Researcher: The target is a phosphoadenosine phosphosulphate reductase domain-containing protein.

Target sequence: MTSSPSSLRRKQGIPDPAAWLQARATARELWPDDRLDALVDRTAAEITRTIRGKRTALAWSGGKDSLALQLVAAQAGITEAVLAISELEYPAFLQWVTDYMPDGLTVVSTGQDLDWLAAHPEMLFPQGRYGTRWFTIVNHRGQERYFRDQNLDLLLLGRRHADGNYTGPKGSMIYTNSRGITRYSPLAAWPHEAVFALLERHQVVLPPCYDWPRGYQVGTGAWPARQWTTSVDHGFDEVWQIDPEVIRQAAPTLPQAADWLARTGRA

Starting nanobody: EVQLVESGGGLVQPGRSLTLSCAASGFTFGFLFMGWYRQAPGKQRELVAAIFGRTISYADSVKGRFTISRDNAKNSIYLQMNSLRPEDTALYYCAALGSGESKLYWGQGTQVTVSS

In silico complex, binder last:
Amino acid sequence: MTSSPSSLRRKQGIPDPAAWLQARATARELWPDDRLDALVDRTAAEITRTIRGKRTALAWSGGKDSLALQLVAAQAGITEAVLAISELEYPAFLQWVTDYMPDGLTVVSTGQDLDWLAAHPEMLFPQGRYGTRWFTIVNHRGQERYFRDQNLDLLLLGRRHADGNYTGPKGSMIYTNSRGITRYSPLAAWPHEAVFALLERHQVVLPPCYDWPRGYQVGTGAWPARQWTTSVDHGFDEVWQIDPEVIRQAAPTLPQAADWLARTGRA
Amino acid sequence: EVQLVESGGGLVQPGRSLTLSCAASGFTFGFLFMGWYRQAPGKQRELVAAIFGRTISYADSVKGRFTISRDNAKNSIYLQMNSLRPEDTALYYCAALGSGESKLYWGQGTQVTVSS
Repeated sequence: MTSSPSSLRRKQGIPDPAAWLQARATARELWPDDRLDALVDRTAAEITRTIRGKRTALAWSGGKDSLALQLVAAQAGITEAVLAISELEYPAFLQWVTDYMPDGLTVVSTGQDLDWLAAHPEMLFPQGRYGTRWFTIVNHRGQERYFRDQNLDLLLLGRRHADGNYTGPKGSMIYTNSRGITRYSPLAAWPHEAVFALLERHQVVLPPCYDWPRGYQVGTGAWPARQWTTSVDHGFDEVWQIDPEVIRQAAPTLPQAADWLARTGRA
Repeated sequence: EVQLVESGGGLVQPGRSLTLSCAASGFTFGFLFMGWYRQAPGKQRELVAAIFGRTISYADSVKGRFTISRDNAKNSIYLQMNSLRPEDTALYYCAALGSGESKLYWGQGTQVTVSS
């Protein structure tokens, strides 16, 4: 059993996209303002108590859960945030970040670019033991760098049990890993509908990834990191639907992109 | 200190061309994003063209007419604007996001007016 599980490890298969659309459609009915206020206030109070005397920031991926976390954490006075990315992000995602990034967000790059990807072909739509490697080398590594550079005591995450995420041993919401990084997941018990109700109430503009193929399953991430692809061809088929120029502009550096374009007759 | 300085705006007739320049200084760790935005009176600011790493992106309204380019030696980006139309009239801003930076940086803007 791994000590640092990813969301992919906990899911019972590919989530049904209709379940997420249903959760969005019913969220405000299930979480009217008074019920939602009670949940938010209770969660913010827990955050305030837990972070007392601790240098704290939040991990802000731009995904729905980190956006909800941002709103709740602001009520506890936390505005410092970090986004860790590679240099292989979708242009539309980066545009969305530039349009909607909160005050207090620092964006850090872990440096993976097309030359790096060409040298690490197992990381192109990775399978098997490589399936969670992108979270390790980008999200976690960038967050750990930021944690150390800023002398943080605590990093908040938007991880939730209903989404299949690991939050700590025996379902706890807080843990310190072997490298001394303490992670706290205050939304751990939040259902999908509460997240959407909060975001809808605040008129939050979601990142474009939720409109892309398998958007709620895949979430945010670099284009070669698409989760649950069955092959390199499957991965490129999805990226083509999102942004054909990503593939065209990769082809001079990445042989697999050049080969895929030639084999499929796309240019 | 991070600075972005635009130049090249002006008054031109429809159908003509302009080149905008943006010189960047003070960035320590390179750029994740560099681009051109524009804002017409009474409208929201919109992205026109951008470079994300090696990937170039254009707004639909300018695709085929505008070309963004980068000169790494001069730490500058350019926007070649061809076949200008009255609806391209706007204040044009250079913007950049550097690795390790906590905000998007903006230039002061350069005015482009397309009018007979």

Modeller: Every structure and every effect on binding discussed here is computed, not measured.

Researcher: What does S102F, in the binder's CDR3, do?

Modeller: It is expected to reduce affinity. Ser102 only grazes target Met101, Leu105 and Thr106, and with phenylalanine the binder cannot be placed reliably. The ring may be too bulky here, and Ser102 stays.

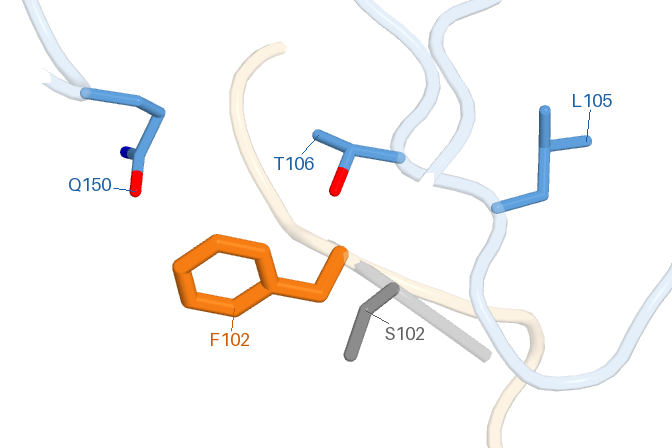
S102F near target Leu105, Thr106 and Gln150, with the old side chain gray, the new one orange and target residues blue. Here and below, any dashes link polar atoms that lie close in one sampled model; the text goes by what most predictions agree on, which may be fewer bonds.

Researcher: And L32G+G100Y, in CDR1 and CDR3?

Modeller: Reduced affinity is expected, so neither is kept. Leu32 rests against target Ile85 and Val107, while Gly100 forms a backbone-to-backbone hydrogen bond with that same valine. The candidate has no dependable binding geometry. Lost hydrophobic packing or crowding of the paired backbones could be responsible.

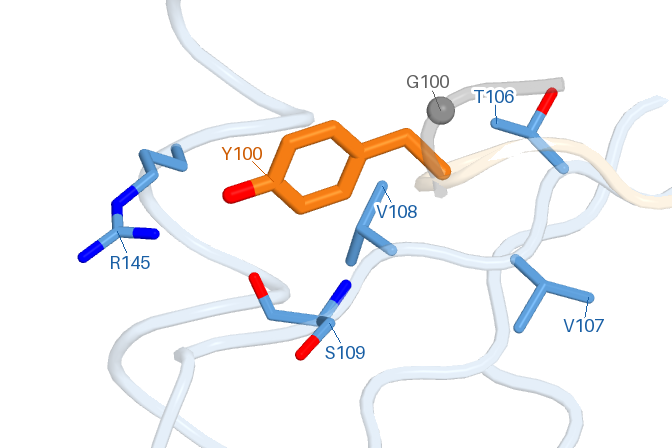
G100Y, overlaid on the earlier pose, with target Thr106 to Ser109 and Arg145.

Researcher: What about S99D in CDR3?

Modeller: This mutation is expected to enhance affinity. Aspartate keeps serine's hydrogen bond to the backbone of target Ser109, packs against that residue and adds a salt bridge to target Arg145. The charge pairing probably outweighs the packing lost between Leu32 and target Ile85, and between Phe52 and target Gln95. This becomes the best design so far.

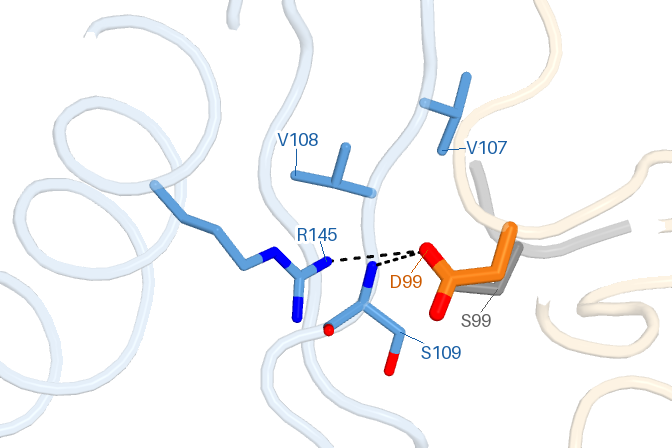
S99D with target Val107, Val108, Ser109 and Arg145.

Researcher: How does I56T, in CDR2, fare?

Modeller: Enhanced affinity is predicted, and Thr56 is carried forward. Isoleucine bonds to Gln249, on a target helix, only through its backbone. Threonine preserves that hydrogen bond and adds one through its hydroxyl, the likely source of the gain.

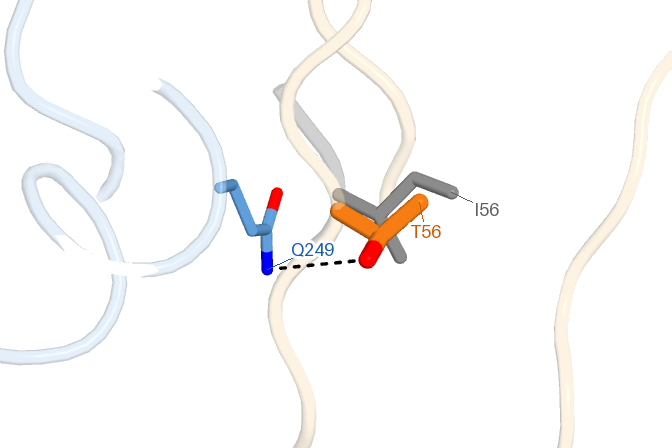
I56T beside target Gln249.

Researcher: And T56L+E101N, in CDR2 and CDR3?

Modeller: The pair is expected to reduce affinity and is dropped. Leucine cannot make the side-chain hydrogen bond to target Gln249, whereas Asn101 retains the backbone pairing with target Val107. Binder Phe52 also trades target Glu87 and Glu89 for Pro91. The missing hydroxyl is a plausible cause, though neither mutation is isolated.

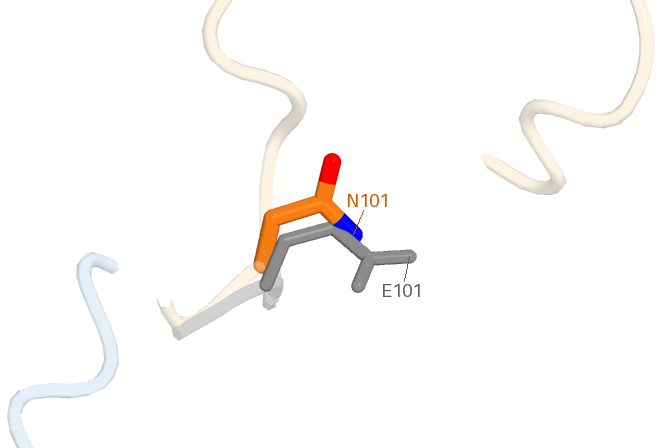
E101N, with no target residue close enough to draw.

Researcher: What happens with S102T in CDR3?

Modeller: Affinity is expected to fall, so serine remains. Threonine packs against target Leu105 and Thr106, which serine merely brushes. That added contact does not explain the loss, though both replacements suggest a preference for a small residue.

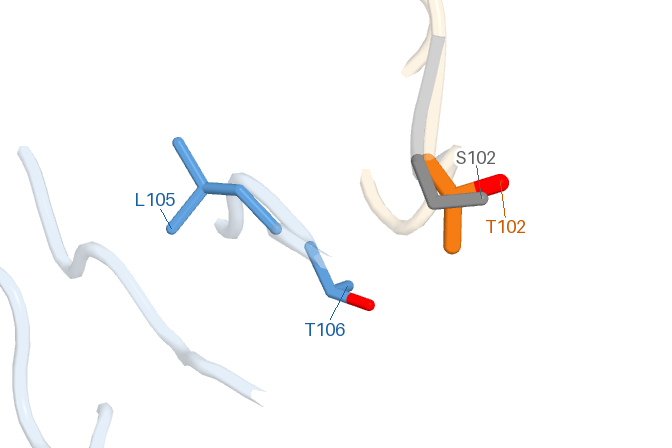
S102T with target Leu105 and Thr106.

Researcher: And its neighbour, K103V?

Modeller: A large reduction in affinity is predicted. Lys103 hardly reaches target Met101, yet with valine no reliable arrangement emerges. So slight a contact cannot account for this. Lysine stays.

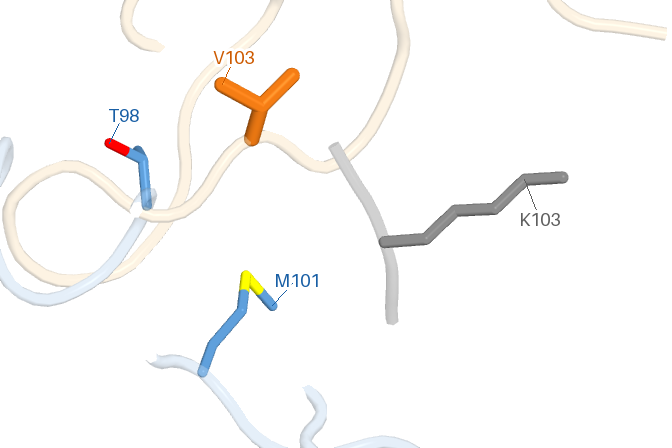
K103V, overlaid on the earlier pose, with target Thr98 and Met101.

Researcher: What about K103F?

Modeller: It is expected to reduce affinity sharply and is discarded. Phenylalanine grazes target Met101 just as lysine does, but the binder shifts. Position 103 may favor a flexible, charged side chain over a hydrophobic one, for reasons the contacts do not reveal.

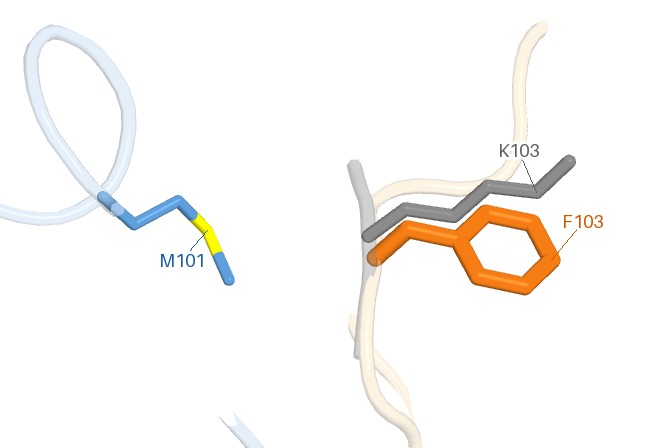
K103F beside target Met101.

Researcher: How does F33I+T56I, in CDR1 and CDR2, compare?

Modeller: Expected affinity drops far below that of the best design so far. Phe33 lies against target Thr98, while Ile33 meets target Leu94 instead, in a shifted pose. Ile56 gives up the side-chain bond to target Gln249. Either change could contribute, and neither is kept.

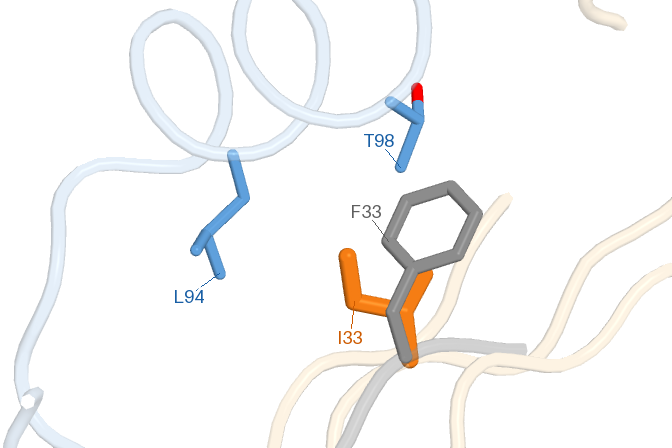
F33I with target Leu94 and Thr98.

Researcher: And L32H in CDR1?

Modeller: That is expected to reduce affinity greatly. Leu32 now sits against Val107 and Ser109 on a target strand, and histidine leaves the binder's placement uncertain. A polar ring probably suits this partly hydrophobic surface poorly, so leucine is retained.

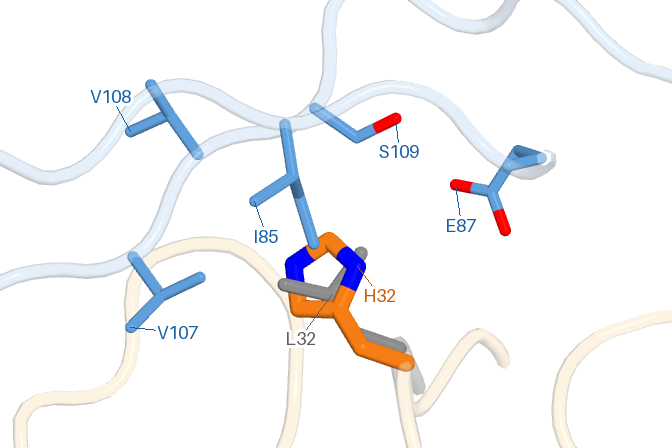
L32H with target Ile85, Glu87 and Val107 to Ser109.

Researcher: What does F52H+K103R, in CDR2 and CDR3, do?

Modeller: It is expected to enhance affinity greatly and becomes the best design so far. Phe52 packs against target Ile85, Glu87, Leu88, Glu89 and Leu94. Histidine still contacts both glutamates and Leu94, and its ring nitrogens allow hydrogen bonds to the glutamates' backbone in the target loop. Binder Leu32 also gains target Ile85 and Val108. Arg103 keeps the positive charge and only skims target Met101, as lysine does. The contacts point toward His52, but the gain belongs to the pair.

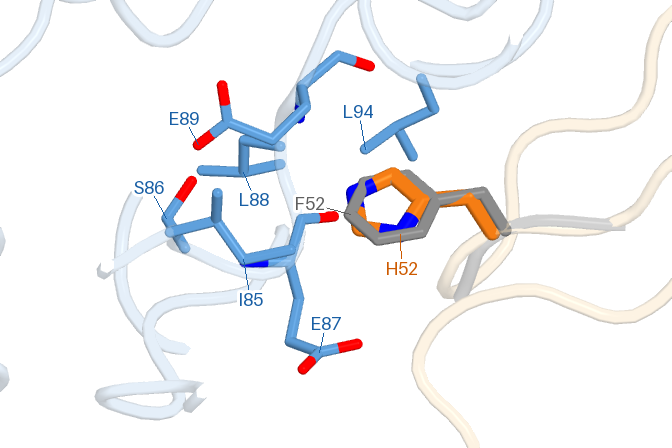
F52H with target Ile85 to Glu89 and Leu94.

Researcher: And E101S in CDR3?

Modeller: Predicted affinity is essentially unchanged, so Glu101 stays. Both residues pair with target Val107 backbone to backbone, which may explain why this side-chain swap matters little.

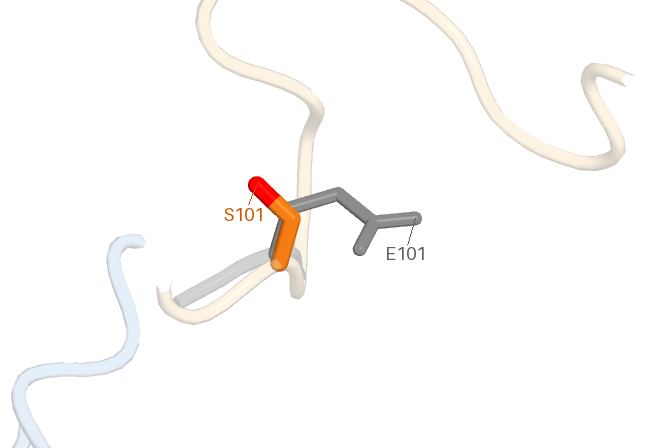
E101S, with no target residue near enough to show.

Researcher: What about H52F+T56Q, both in CDR2?

Modeller: Together they are expected to reduce affinity steeply, and both are rejected. Phenylalanine still packs against target Glu87 and Glu89 but cannot hydrogen-bond to their backbone. Gln56, although polar, keeps only its backbone bond to target Gln249, and Leu32 loses target Ile85. The missing hydrogen bonds probably matter, though their shares cannot be separated.

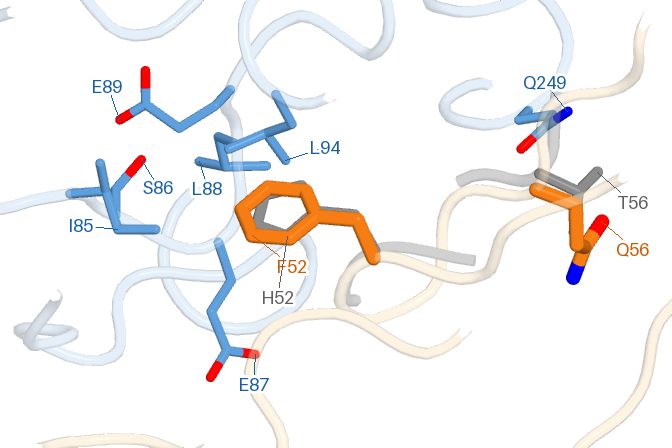
H52F+T56Q with target Ile85 to Glu89, Leu94 and Gln249.

Researcher: How does L32K, in CDR1, fare?

Modeller: Much lower affinity is expected. Leucine nestles against target Ile85, Val107, Val108 and Ser109, whereas lysine forms a salt bridge with target Asp211 in a different pose altogether. As with histidine, the original patch seems to disfavor a polar side chain. Leu32 stays.

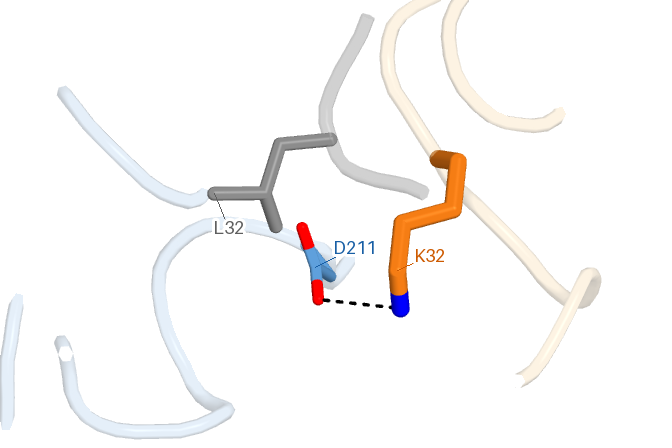
L32K with target Asp211, the old binder overlaid on the new pose.

Researcher: And F33Y, next to it?

Modeller: It is expected to leave affinity about the same, so Phe33 remains. Tyrosine keeps the contact with target Thr98 and adds Leu94, while binder His52 gains a hydrogen bond to the backbone of target Ser86. Either aromatic ring appears to serve.

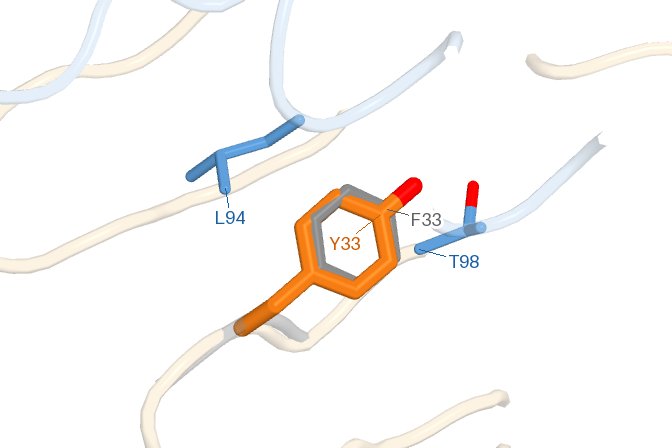
F33Y with target Leu94 and Thr98.

Researcher: What about F33R?

Modeller: This candidate is expected to reduce affinity severely and is set aside. The ring that lies on target Thr98 is gone, and no trustworthy placement results. A flexible, charged chain is probably a poor substitute against that helix.

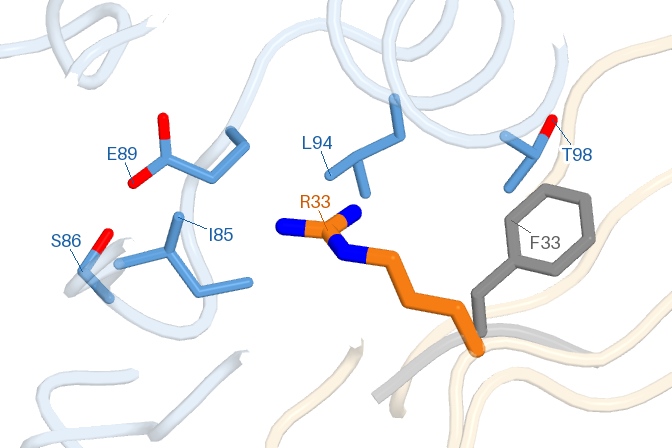
F33R, overlaid on the earlier pose, with target Ile85, Ser86, Glu89, Leu94 and Thr98.

Researcher: And R54Q+D99Y, in CDR2 and CDR3?

Modeller: A large loss of affinity is predicted. Arg54 has a salt bridge to target Asp115 and a hydrogen bond to Thr253, while glutamine bonds only to the backbone of target Leu114. Tyr99 gives up aspartate's bonds to target Arg145 and Ser109, instead packing across target Ile85, Glu87 and Val107 to Ser109 and hydrogen-bonding to Glu87. The binder shifts, and Leu32 loses much of its packing. The new contacts apparently cannot replace the charge pairs, so neither mutation is kept.

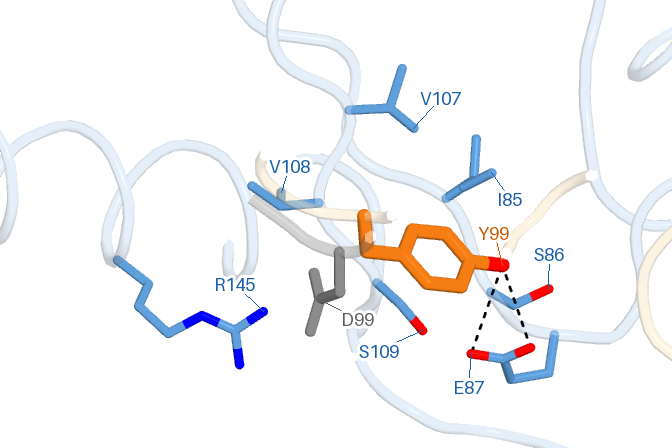
D99Y with target Ile85 to Glu87, Val107 to Ser109 and Arg145.

Researcher: Which design is best overall?

Modeller: The one carrying F52H+I56T+S99D+K103R. Its expected affinity is far above the starting nanobody's, and its interface is modelled with confidence.

Final sequence: EVQLVESGGGLVQPGRSLTLSCAASGFTFGFLFMGWYRQAPGKQRELVAAIHGRTTSYADSVKGRFTISRDNAKNSIYLQMNSLRPEDTALYYCAALGDGESRLYWGQGTQVTVSS

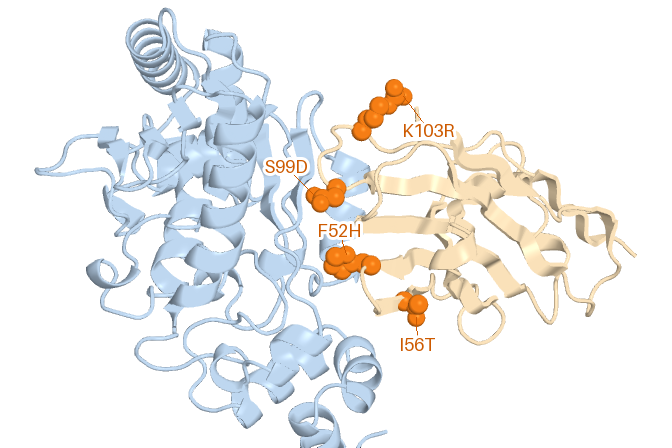
The final complex, with the target pale blue, the binder pale orange and the mutated side chains as orange spheres.

Researcher: What does this target want from a binder?

Modeller: The predictions favor hydrophobic packing combined with well-placed polar groups. That means leucine at binder position 32 against the target strands bearing Ile85 and Val107, and an aromatic ring at 33 against target Thr98. They favor threonine at 56 for target Gln249, aspartate at 99 for target Arg145, and histidine at 52 for the target backbone at Glu87 and Glu89, although histidine's support comes only from paired mutations.

The favored design also keeps Arg54 opposite target Asp115, and the backbone of binder positions 100 and 101 paired with target Val107. Framework Tyr37 and Leu47 meet target Thr98 and Gln95 respectively, but their importance is untested.

The predictions argue against polar residues at 32, arginine at 33, enlarging Ser102, hydrophobic residues at 103, and trading salt bridges for extra packing.